# Design review: a minibinder for a Burkholderiaceae protein acetyllysine N-acetyltransferase

This site asks a binder to cover exposed aromatic and methionine side chains while also satisfying the hydroxyls, amides and acidic groups among them. Burying greasy surface is generally favorable, but a polar group that loses its water needs a new partner. The target is a protein acetyllysine N-acetyltransferase from Burkholderiaceae, and the binder is a helical miniprotein of 86 residues. All structures and effects on binding described here come from calculation, and none from experiment.

Target sequence: MNDQDNIRRAADWIANADGIVIAAGAGMSVDSGLPDFRGTGGLWTSLLPAGMSERDVGSLTQGDCFVDRPVDAWRFYGRALQVCRHASPHAGYAMLRRWAQRARHGAFVFTSNVDGHFQSAGFDEDRVLECHGTINFMQCGEPCSDAIWSTGNTMGDVDVDTLDASGLPRCHACGGLARPNFLMFDDQRWIGTRTSRQWTRMQDWLGTVARPVVIEAGAGTAVPSVRMFAESVRGPLIRINLDAGDVTVDGVGVGIRGRALAVLSAIDEAMRANRRHARISALM

Starting binder: MLRYSEVLRMLFKIDNYLRNGDKESALDLVEELAEKIEKSEDGKLKKLVDAIYYVADSVKDGEYSLDYLADVIQDIIFKVMAMQPW

The two are predicted to dock like this:
Amino acid sequence: MNDQDNIRRAADWIANADGIVIAAGAGMSVDSGLPDFRGTGGLWTSLLPAGMSERDVGSLTQGDCFVDRPVDAWRFYGRALQVCRHASPHAGYAMLRRWAQRARHGAFVFTSNVDGHFQSAGFDEDRVLECHGTINFMQCGEPCSDAIWSTGNTMGDVDVDTLDASGLPRCHACGGLARPNFLMFDDQRWIGTRTSRQWTRMQDWLGTVARPVVIEAGAGTAVPSVRMFAESVRGPLIRINLDAGDVTVDGVGVGIRGRALAVLSAIDEAMRANRRHARISALM
Amino acid sequence: MLRYSEVLRMLFKIDNYLRNGDKESALDLVEELAEKIEKSEDGKLKKLVDAIYYVADSVKDGEYSLDYLADVIQDIIFKVMAMQPW
């Protein structure tokens, strides 16, 4: 089956769905200029603060990095925060949002991405589940409490290459170090209560949807959370990824090889063409 | 060999069964998962076995709502998400 047939099938499923589940991994945000934190392509090495190398990335993704190497962790994640803020969500986010607006029950996003770009693109914050949390919220580094607060303008104008211990974000309650509220490897300190509330909202919403369609975009196999979630939802699965081996769908659905923005654009064009066709037929 | 992706797939299904009130399917799958983890050589996964049996026993017991037990499964999902290898 060729990609054009799969694009047309995807367009038909989206048009007939009463709710859209959007399952997004790191590949969804690459066309916005955001690096894959855990990718093998070394994208983060081009964005690393001065004095860091690819070797540092491994240790800086471990859960204790804000305890063991707080200055280096904040130099790295301070840069990541600045990059996420500077980048704008690509046009594929707007396409998904427009499709959601036509569906009776709208959409719900399940994402491993920590960039906040679905919310920046205008998705309702009550319709996004961030399964690994987000760089846009903070917690105490210990933690001293269950408090979670907005990152706000933290690190906004800071030159992370010169960041030292006196410049580190602090917990408002105990005066200790703060950290981003996202889940790292072997992380015993992450506060998951915000994500748990998002999960409850998603489950409640999904229970109201009779004919869901799942759009999975950029969900790599190295971080399987998004792929496994997408496969757990009933309904047709539209799987969008770069490599032919990564787009296999075992149940009802289609795989479409390509970059997220390009494939979403092709689907959007197919949906527009279908509507033009229907208008012409109704006039005859 | 038991992979983290297979563990996550099973946990998401268990969560769905519990939320939908399908006690018997949830119990069958929770017990299958516990058995697979006990046979695993992965020490991080083995730390979960007591929590997984707690869910199985609690489903049988009926003392807790299935929604509460789904919340327990969600916490296990978060722990497995943190275990992924480098």
């Amino acid at each position: 089956m060729n990609d054009q047939d799969n694009i047309r099938r995807a367009a038909d499923w989206i048009a007939n769905a009463d709710g859209i589940v959007i399952a997004a991994g790191a590949g969804m945000s690459v066309d916005s200029g955001l690096p894959d934190f855990r990718g093998t392509g070394g994208l983060w090495t081009s964005l690393l603060p001065a004095g860091m190398s690819e070797r540092d990335v491994g240790s800086l993704t471990q859960g204790d990095c804000f305890v063991d190497r707080p200055v280096d962790a904040w130099r790295f994640y301070g840069r990541a925060l600045q990059v996420c803020r500077h980048a704008s969500p690509h046009a594929g986010y707007a396409m998904l949002r427009r499709w959601a607006q036509r569906a009776r029950h709208g959409a719900f996003v399940f994402t491993s991405n920590v960039d906040g770009h679905f919310q920046s693109a205008g998705f309702d914050e009550d319709r996004v589940l961030e399964c690994h949390g987000t760089i846009n919220f903070m917690q105490c580094g210990e933690p001293c409490s269950d408090a979670i607060w907005s990152t706000g303008n933290t690190m906004g104008d800071v030159d992370v290459d010169t960041l030292d211990a006196s410049g580190l974000p602090r917990c408002h309650a105990c005066g200790g170090l703060a950290r981003p509220n996202f889940l790292m490897f072997d992380d015993q300190r992450w506060i998951g209560t915000r994500t748990s509330r998002q999960w409850t909202r998603m489950q409640d919403w999904l229970g109201t949807v009779a004919r869901p369609v799942v759009i999975e975009a950029g969900a790599g196999t190295a971080v399987p959370s998004v792929r496994m979630f997408a496969e757990s939802v009933r309904g047709p699965l539209i799987r969008i990824n770069l490599d032919a081996g990564d787009v296999t769908v075992d149940g009802v659905g289609v795989g479409i090889r390509g970059r997220a923005l390009a494939v979403l654009s092709a689907i959007d064009e197919a949906m527009r063409a279908n509507r033009r066709h229907a208008r012409i037929s109704a006039l005859m | 060999m038991l992979r983290y992706s297979e563990v996550l797939r099973m946990l998401f299904k268990i969560d769905n069964y519990l939320r939908n009130g399908d006690k018997e399917s949830a119990l069958d799958l929770v017990e299958e998962l516990a058995e697979k983890i006990e046979k695993s050589e992965d020490g991080k996964l083995k730390k979960l076995v007591d929590a997984i049996y707690y869910v199985a026993d609690s489903v049988k017991d009926g003392e807790y709502s299935l929604d509460y037990l789904a919340d327990v499964i969600q916490d296990i999902i978060f722990k497995v998400m943190a275990m992924q290898p480098w």

At the outset, binder helix 1 lies against target Met228 and its neighbors, helix 4 runs past target Trp190 and Trp199, and the C-terminal tail reaches target Phe185. Each candidate is made from, and compared with, the reference: the best design so far, initially the starting binder.

## Helix 1 and the rim at target Asp186

With p.Phe12Arg + p.Arg19Ile, the binder is predicted to bind far worse, and the reference stands. In the reference, binder Phe12 sits among target Phe110, Trp199, Met228, Phe229 and Ser232, while Arg19, further along helix 1, rests on target Gln203. The candidate cannot be placed reliably on the target, so its contacts are unknown. A charge in that hydrophobic patch is a plausible cause, but the two replacements are not separated.

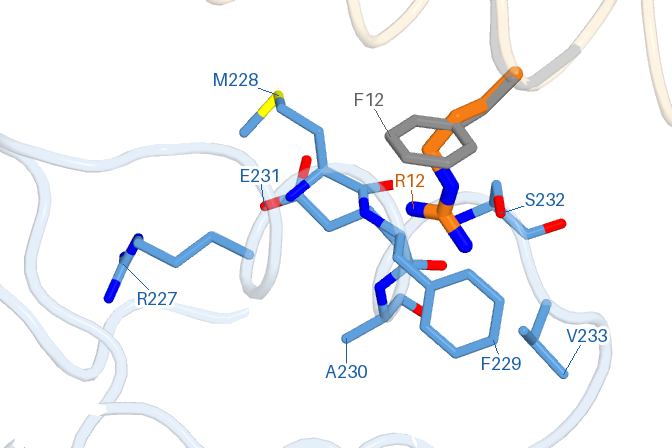
Binder p.Phe12Arg, overlaid on the reference pose near target Met228, Phe229 and Ser232, with the old side chain gray, the new one orange and target residues blue. Here and below, any dashes link polar atoms that lie close in one sampled model; the text goes by what most predictions agree on, which may be fewer bonds.

In helix 3, p.Lys44Arg leaves predicted binding about the same and is not kept. The lysine forms a salt bridge with target Asp186, whereas the arginine only grazes target Phe185. This suggests that the ion pair contributes little, as is common where water competes for both charges.

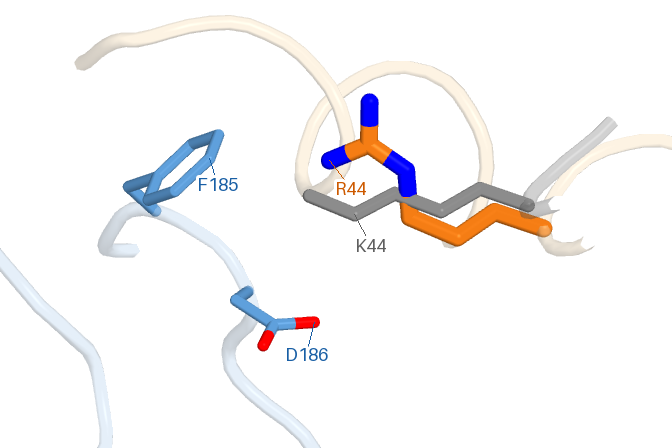
Binder p.Lys44Arg beside target Phe185 and Asp186.

## Helix 4 and an outlying loop

The predicted effect of p.Gln74Arg + p.Ala82Ser is positive, and this candidate becomes the reference. Binder Gln74 hydrogen-bonds to target Ser196 and lies against Trp199. Arginine keeps the tryptophan contact and bonds to both the target's Ser196 backbone and Thr200. Binder Ser82, like the alanine, touches target Leu183 and makes a backbone-to-backbone hydrogen bond with Asp186. Arginine's reach and extra donors may explain the gain, though neither replacement is tried alone.

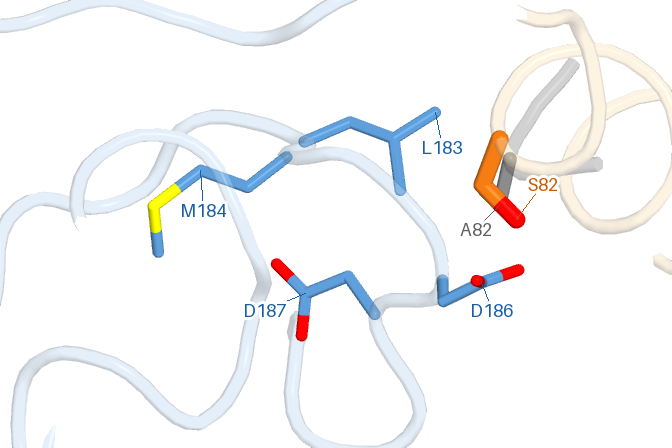
Binder p.Ala82Ser with target Leu183, Met184, Asp186 and Asp187.

For p.Asp22Glu the predicted effect is neutral, so aspartate stays. This binder loop position has no lasting contact with the target in either form, and the charge is conserved.

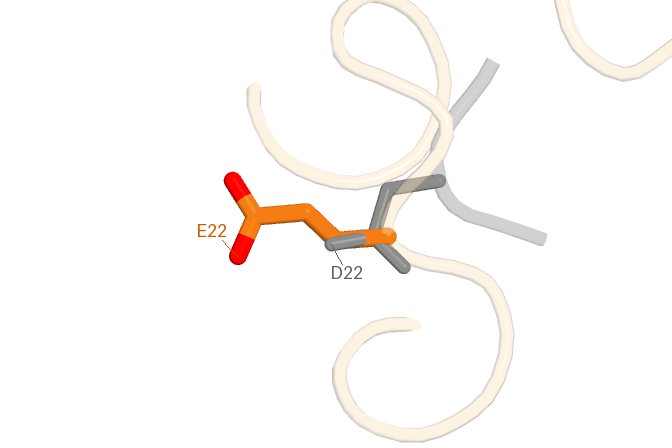
Binder p.Asp22Glu, with no target residue near enough to draw.

The candidate p.Arg74Tyr + p.Phe78Leu is predicted to bind much worse and is set aside. Binder Tyr74 still meets target Trp199 but lacks the arginine's hydrogen bonds. Where binder Phe78 spans target Trp190, Thr195 and Trp199, leucine reaches only Trp190. Elsewhere, binder Phe12, Asp15 and Lys44 lose their respective links to target Phe110, Gln203 and Asp186, although binder Trp86 gains target Phe182. The pair appears to disturb the fit beyond helix 4.

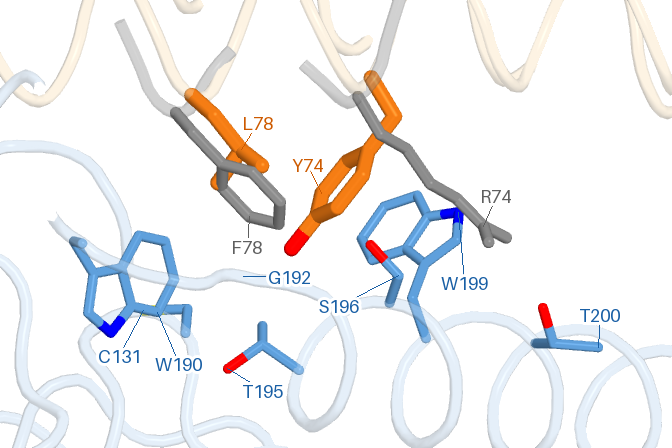
Binder p.Arg74Tyr + p.Phe78Leu facing target Trp190, Thr195, Ser196, Trp199 and Thr200.

On its own, p.Met81Gln has a strongly negative predicted effect, and methionine is retained. Binder Met81 fits against target Cys131, His132 and Ser225. Glutamine gains a hydrogen bond to that serine but gives up the cysteine and histidine. The side chains are similar in length, so the cost probably comes from putting an amide where a nonpolar thioether fits.

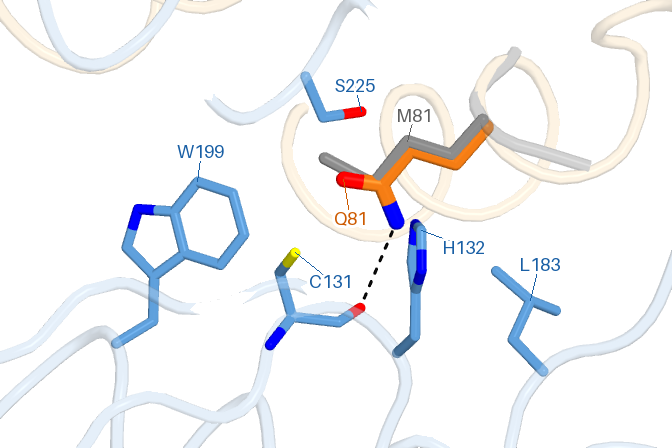
Binder p.Met81Gln among target Cys131, His132, Trp199 and Ser225.

Taken alone, p.Phe78Leu is predicted to bind about as well as the reference and is not adopted. Leucine here touches both target Trp190 and Trp199, losing Thr195, while binder Phe12 parts from target Phe110. A smaller hydrophobic residue therefore seems adequate. The large loss in the earlier pair points to binder Tyr74, either by itself or in combination with the leucine.

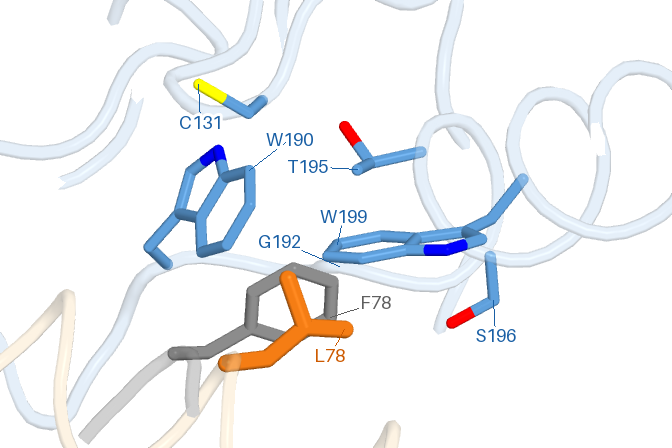
Binder p.Phe78Leu near target Trp190, Thr195 and Trp199.

## The tail and target Phe185

The tail replacement p.Gln84Asn is predicted to bind better and is carried forward. Binder Gln84 leans on target Pro224, whereas the shorter asparagine lies against target Phe185. Neighboring binder Pro85 also comes into contact with target Phe185, Ala222 and Val223. Since the amide is conserved, the benefit probably comes from the way the tail settles onto these nonpolar loop residues.

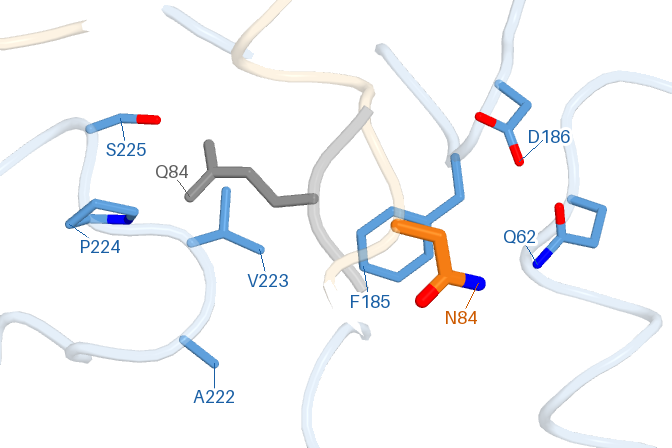
Binder p.Gln84Asn with target Phe185, Ala222, Val223 and Pro224.

Combining p.Arg19Pro + p.Trp86Phe makes no appreciable difference to predicted binding, and neither is kept. Proline gives up the arginine's contact with target Gln203. Binder Phe86 stays on target Phe185 and exchanges Ala222 for Thr61 and Met184. Binder Asp15 and Asn16 gain hydrogen bonds to target Trp199 and Gln203, respectively, while binder Phe12, Asn84 and Pro85 lose some packing. These gains and losses may cancel.

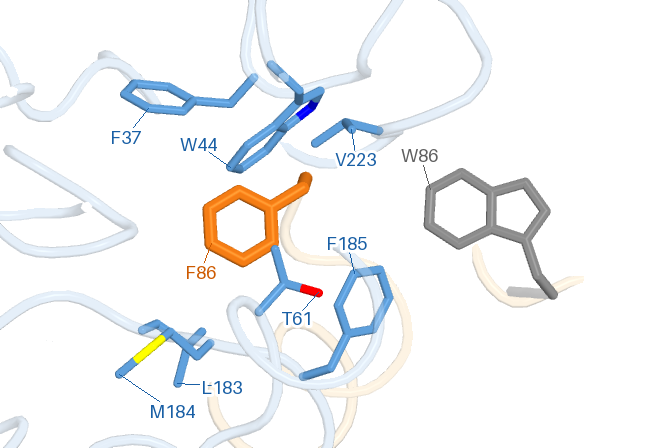
Binder p.Trp86Phe near target Thr61, Met184 and Phe185, with the reference binder overlaid on the new pose.

## The helices, toward and away from target Trp199 and Met228

The predicted effect of p.Arg74Trp is negative, so arginine remains. Both side chains touch target Ser196 and Trp199 and hydrogen-bond to the serine, and tryptophan adds target Thr195. The losses appear on helix 1, where binder Ser5 leaves target Met228, binder Leu8 leaves target Pro224, and binder Arg9 loses its salt bridge to target Glu231. A rigid ring on helix 4 may shift the whole binder even when its local contacts look reasonable.

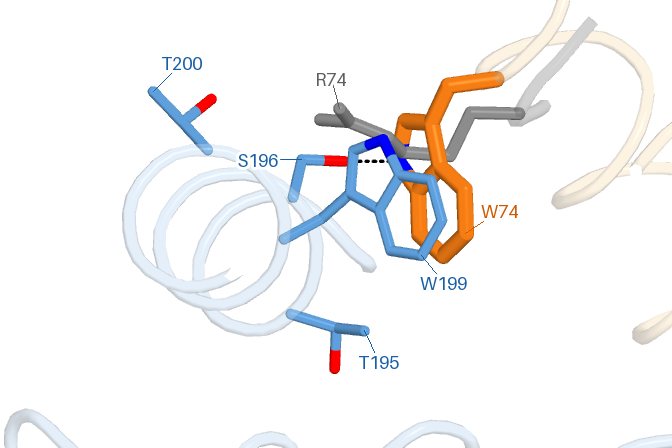
Binder p.Arg74Trp against target Thr195, Ser196, Trp199 and Thr200.

With p.Arg74Phe + p.Ser82Asp, predicted binding is far worse and the reference is unchanged. No dependable bound arrangement emerges, so any explanation rests on the old contacts. Phenylalanine cannot reproduce the arginine's hydrogen bond to the target Ser196 backbone, and binder Asp82 would bring negative charge close to target Asp186. Either or both could be responsible.

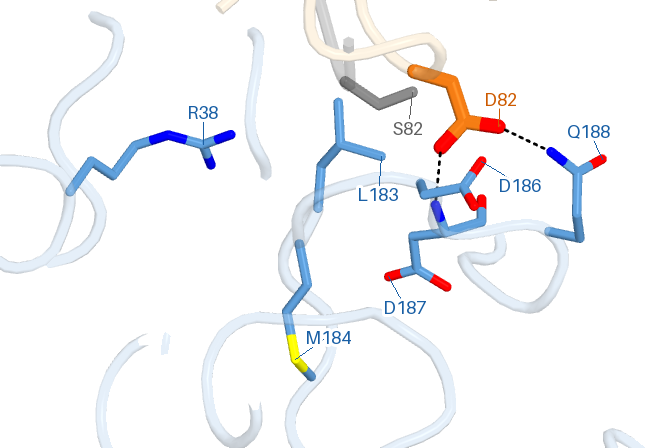
Binder p.Ser82Asp near target Arg38, Leu183, Asp186 and Asp187.

The pair p.Leu8Ile + p.Lys44His has a large negative predicted effect and is dropped. Binder Leu8 covers target Pro224 and Met228, but isoleucine touches only the methionine. Binder His44 merely brushes target Asp186 in place of the salt bridge. Binder Phe12 also loses target Ser232, and binder Pro85 loses target Ala222 and Val223. Because arginine at position 44 gives up the same bridge harmlessly, that loss alone is an unlikely explanation. Isoleucine's branching near the backbone may matter, but its effect is not isolated.

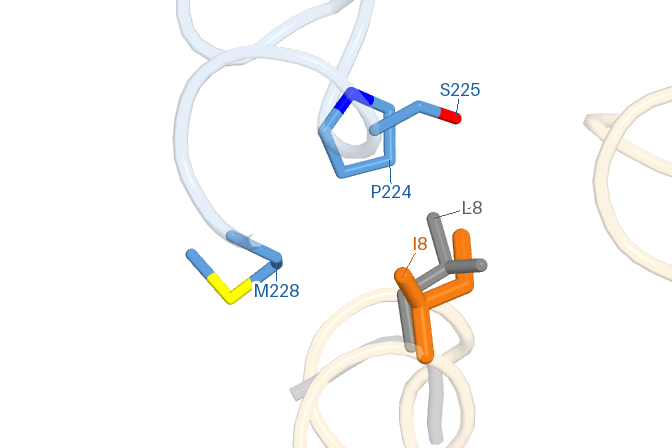
Binder p.Leu8Ile beside target Pro224, Ser225 and Met228.

On helix 2, p.Ser25Glu leaves predicted binding essentially unchanged and is not retained. Neither residue engages the target consistently, so the added charge has no evident partner there.

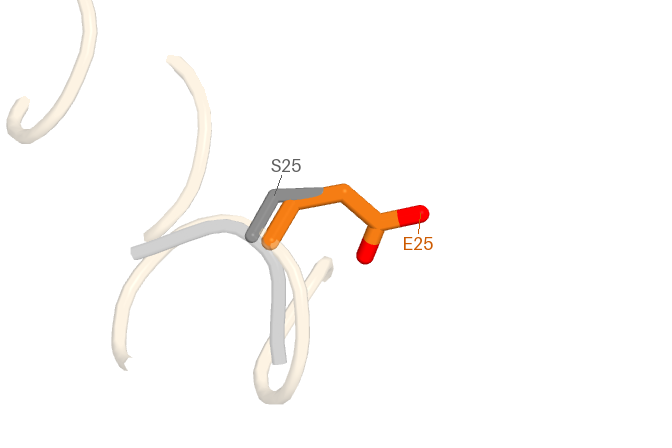
Binder p.Ser25Glu, too far from the target for any of its residues to appear.

A binder carrying p.Asn16Arg + p.Met81Trp is predicted to bind far worse, and the reference holds. Binder position 16 trades a hydrogen bond to the target Ser232 backbone for one to Gln203. Binder Trp81 adds target Phe110 and a hydrogen bond to Ser225, but loses His132 and a backbone hydrogen bond with Arg38. Nearby, binder Phe78 comes off target Trp199 and binder Ser82 off target Leu183. The indole may be too bulky for helix 4 to seat, although the arginine could share the blame.

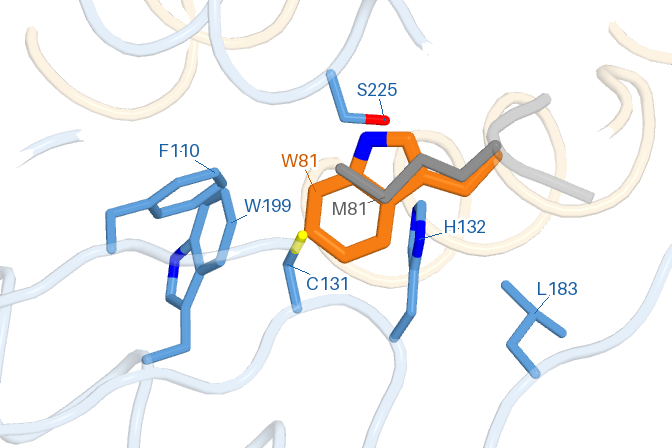
Binder p.Met81Trp among target Phe110, Cys131, His132, Trp199 and Ser225.

For p.Asp15Gln + p.Asn20Arg the predicted effect is positive, and both replacements enter the reference. Binder Asp15 hydrogen-bonds to target Gln203, whereas glutamine both bonds to and lies against target Trp199. Binder position 20 has no persistent target contact before or after. The gain comes despite binder Arg74 losing its bond to the target Ser196 backbone and binder Pro85 leaving target Ala222. A longer, neutral side chain plausibly suits the tryptophan, but the pair also makes the binder more positive, and credit cannot be divided.

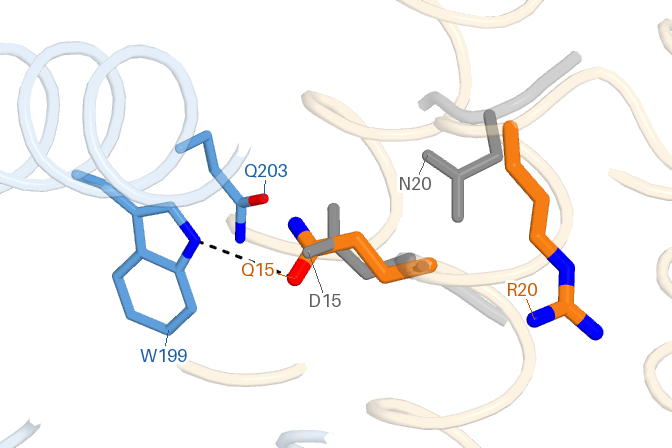
Binder p.Asp15Gln + p.Asn20Arg with target Trp199 and Gln203.

## The whole interface

The best design carries p.Asp15Gln + p.Asn20Arg + p.Gln74Arg + p.Ala82Ser + p.Gln84Asn. It is predicted to bind far better than the starting binder, and its interface is modelled with confidence.

Final binder: MLRYSEVLRMLFKIQNYLRRGDKESALDLVEELAEKIEKSEDGKLKKLVDAIYYVADSVKDGEYSLDYLADVIRDIIFKVMSMNPW

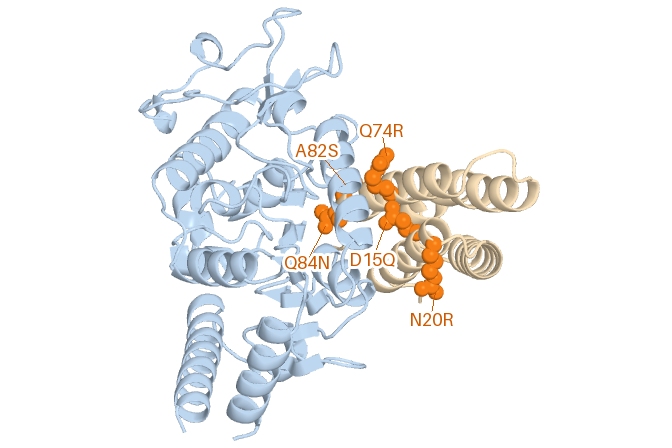
The final complex, with the target pale blue, the binder pale orange and side chains that differ from the start as orange spheres.

The predictions favor a hydrophobic center with closely fitting side chains. Binder Leu8 and Phe12 cover the patch around target Met228, binder Ile77 and Phe78 meet target Trp199, and binder Met81 reaches target Cys131 and His132. Position 78 accepts leucine. Position 81 appears to need a flexible, nonpolar residue, since glutamine is costly alone and tryptophan fares badly as part of a pair.

Around that center, the predictions favor flexible hydrogen-bonding residues, with binder Gln15 at target Trp199 and binder Arg74 at target Ser196. They also favor a small residue at position 82, whose backbone pairs with target Asp186, and asparagine at 84, with the tail resting on target Phe185. Aromatic residues at binder position 74 are best avoided, as every candidate carrying one is predicted to bind worse. Arginine at 12, aspartate at 82 and isoleucine at 8 also warrant caution, although the evidence against each comes only from paired replacements.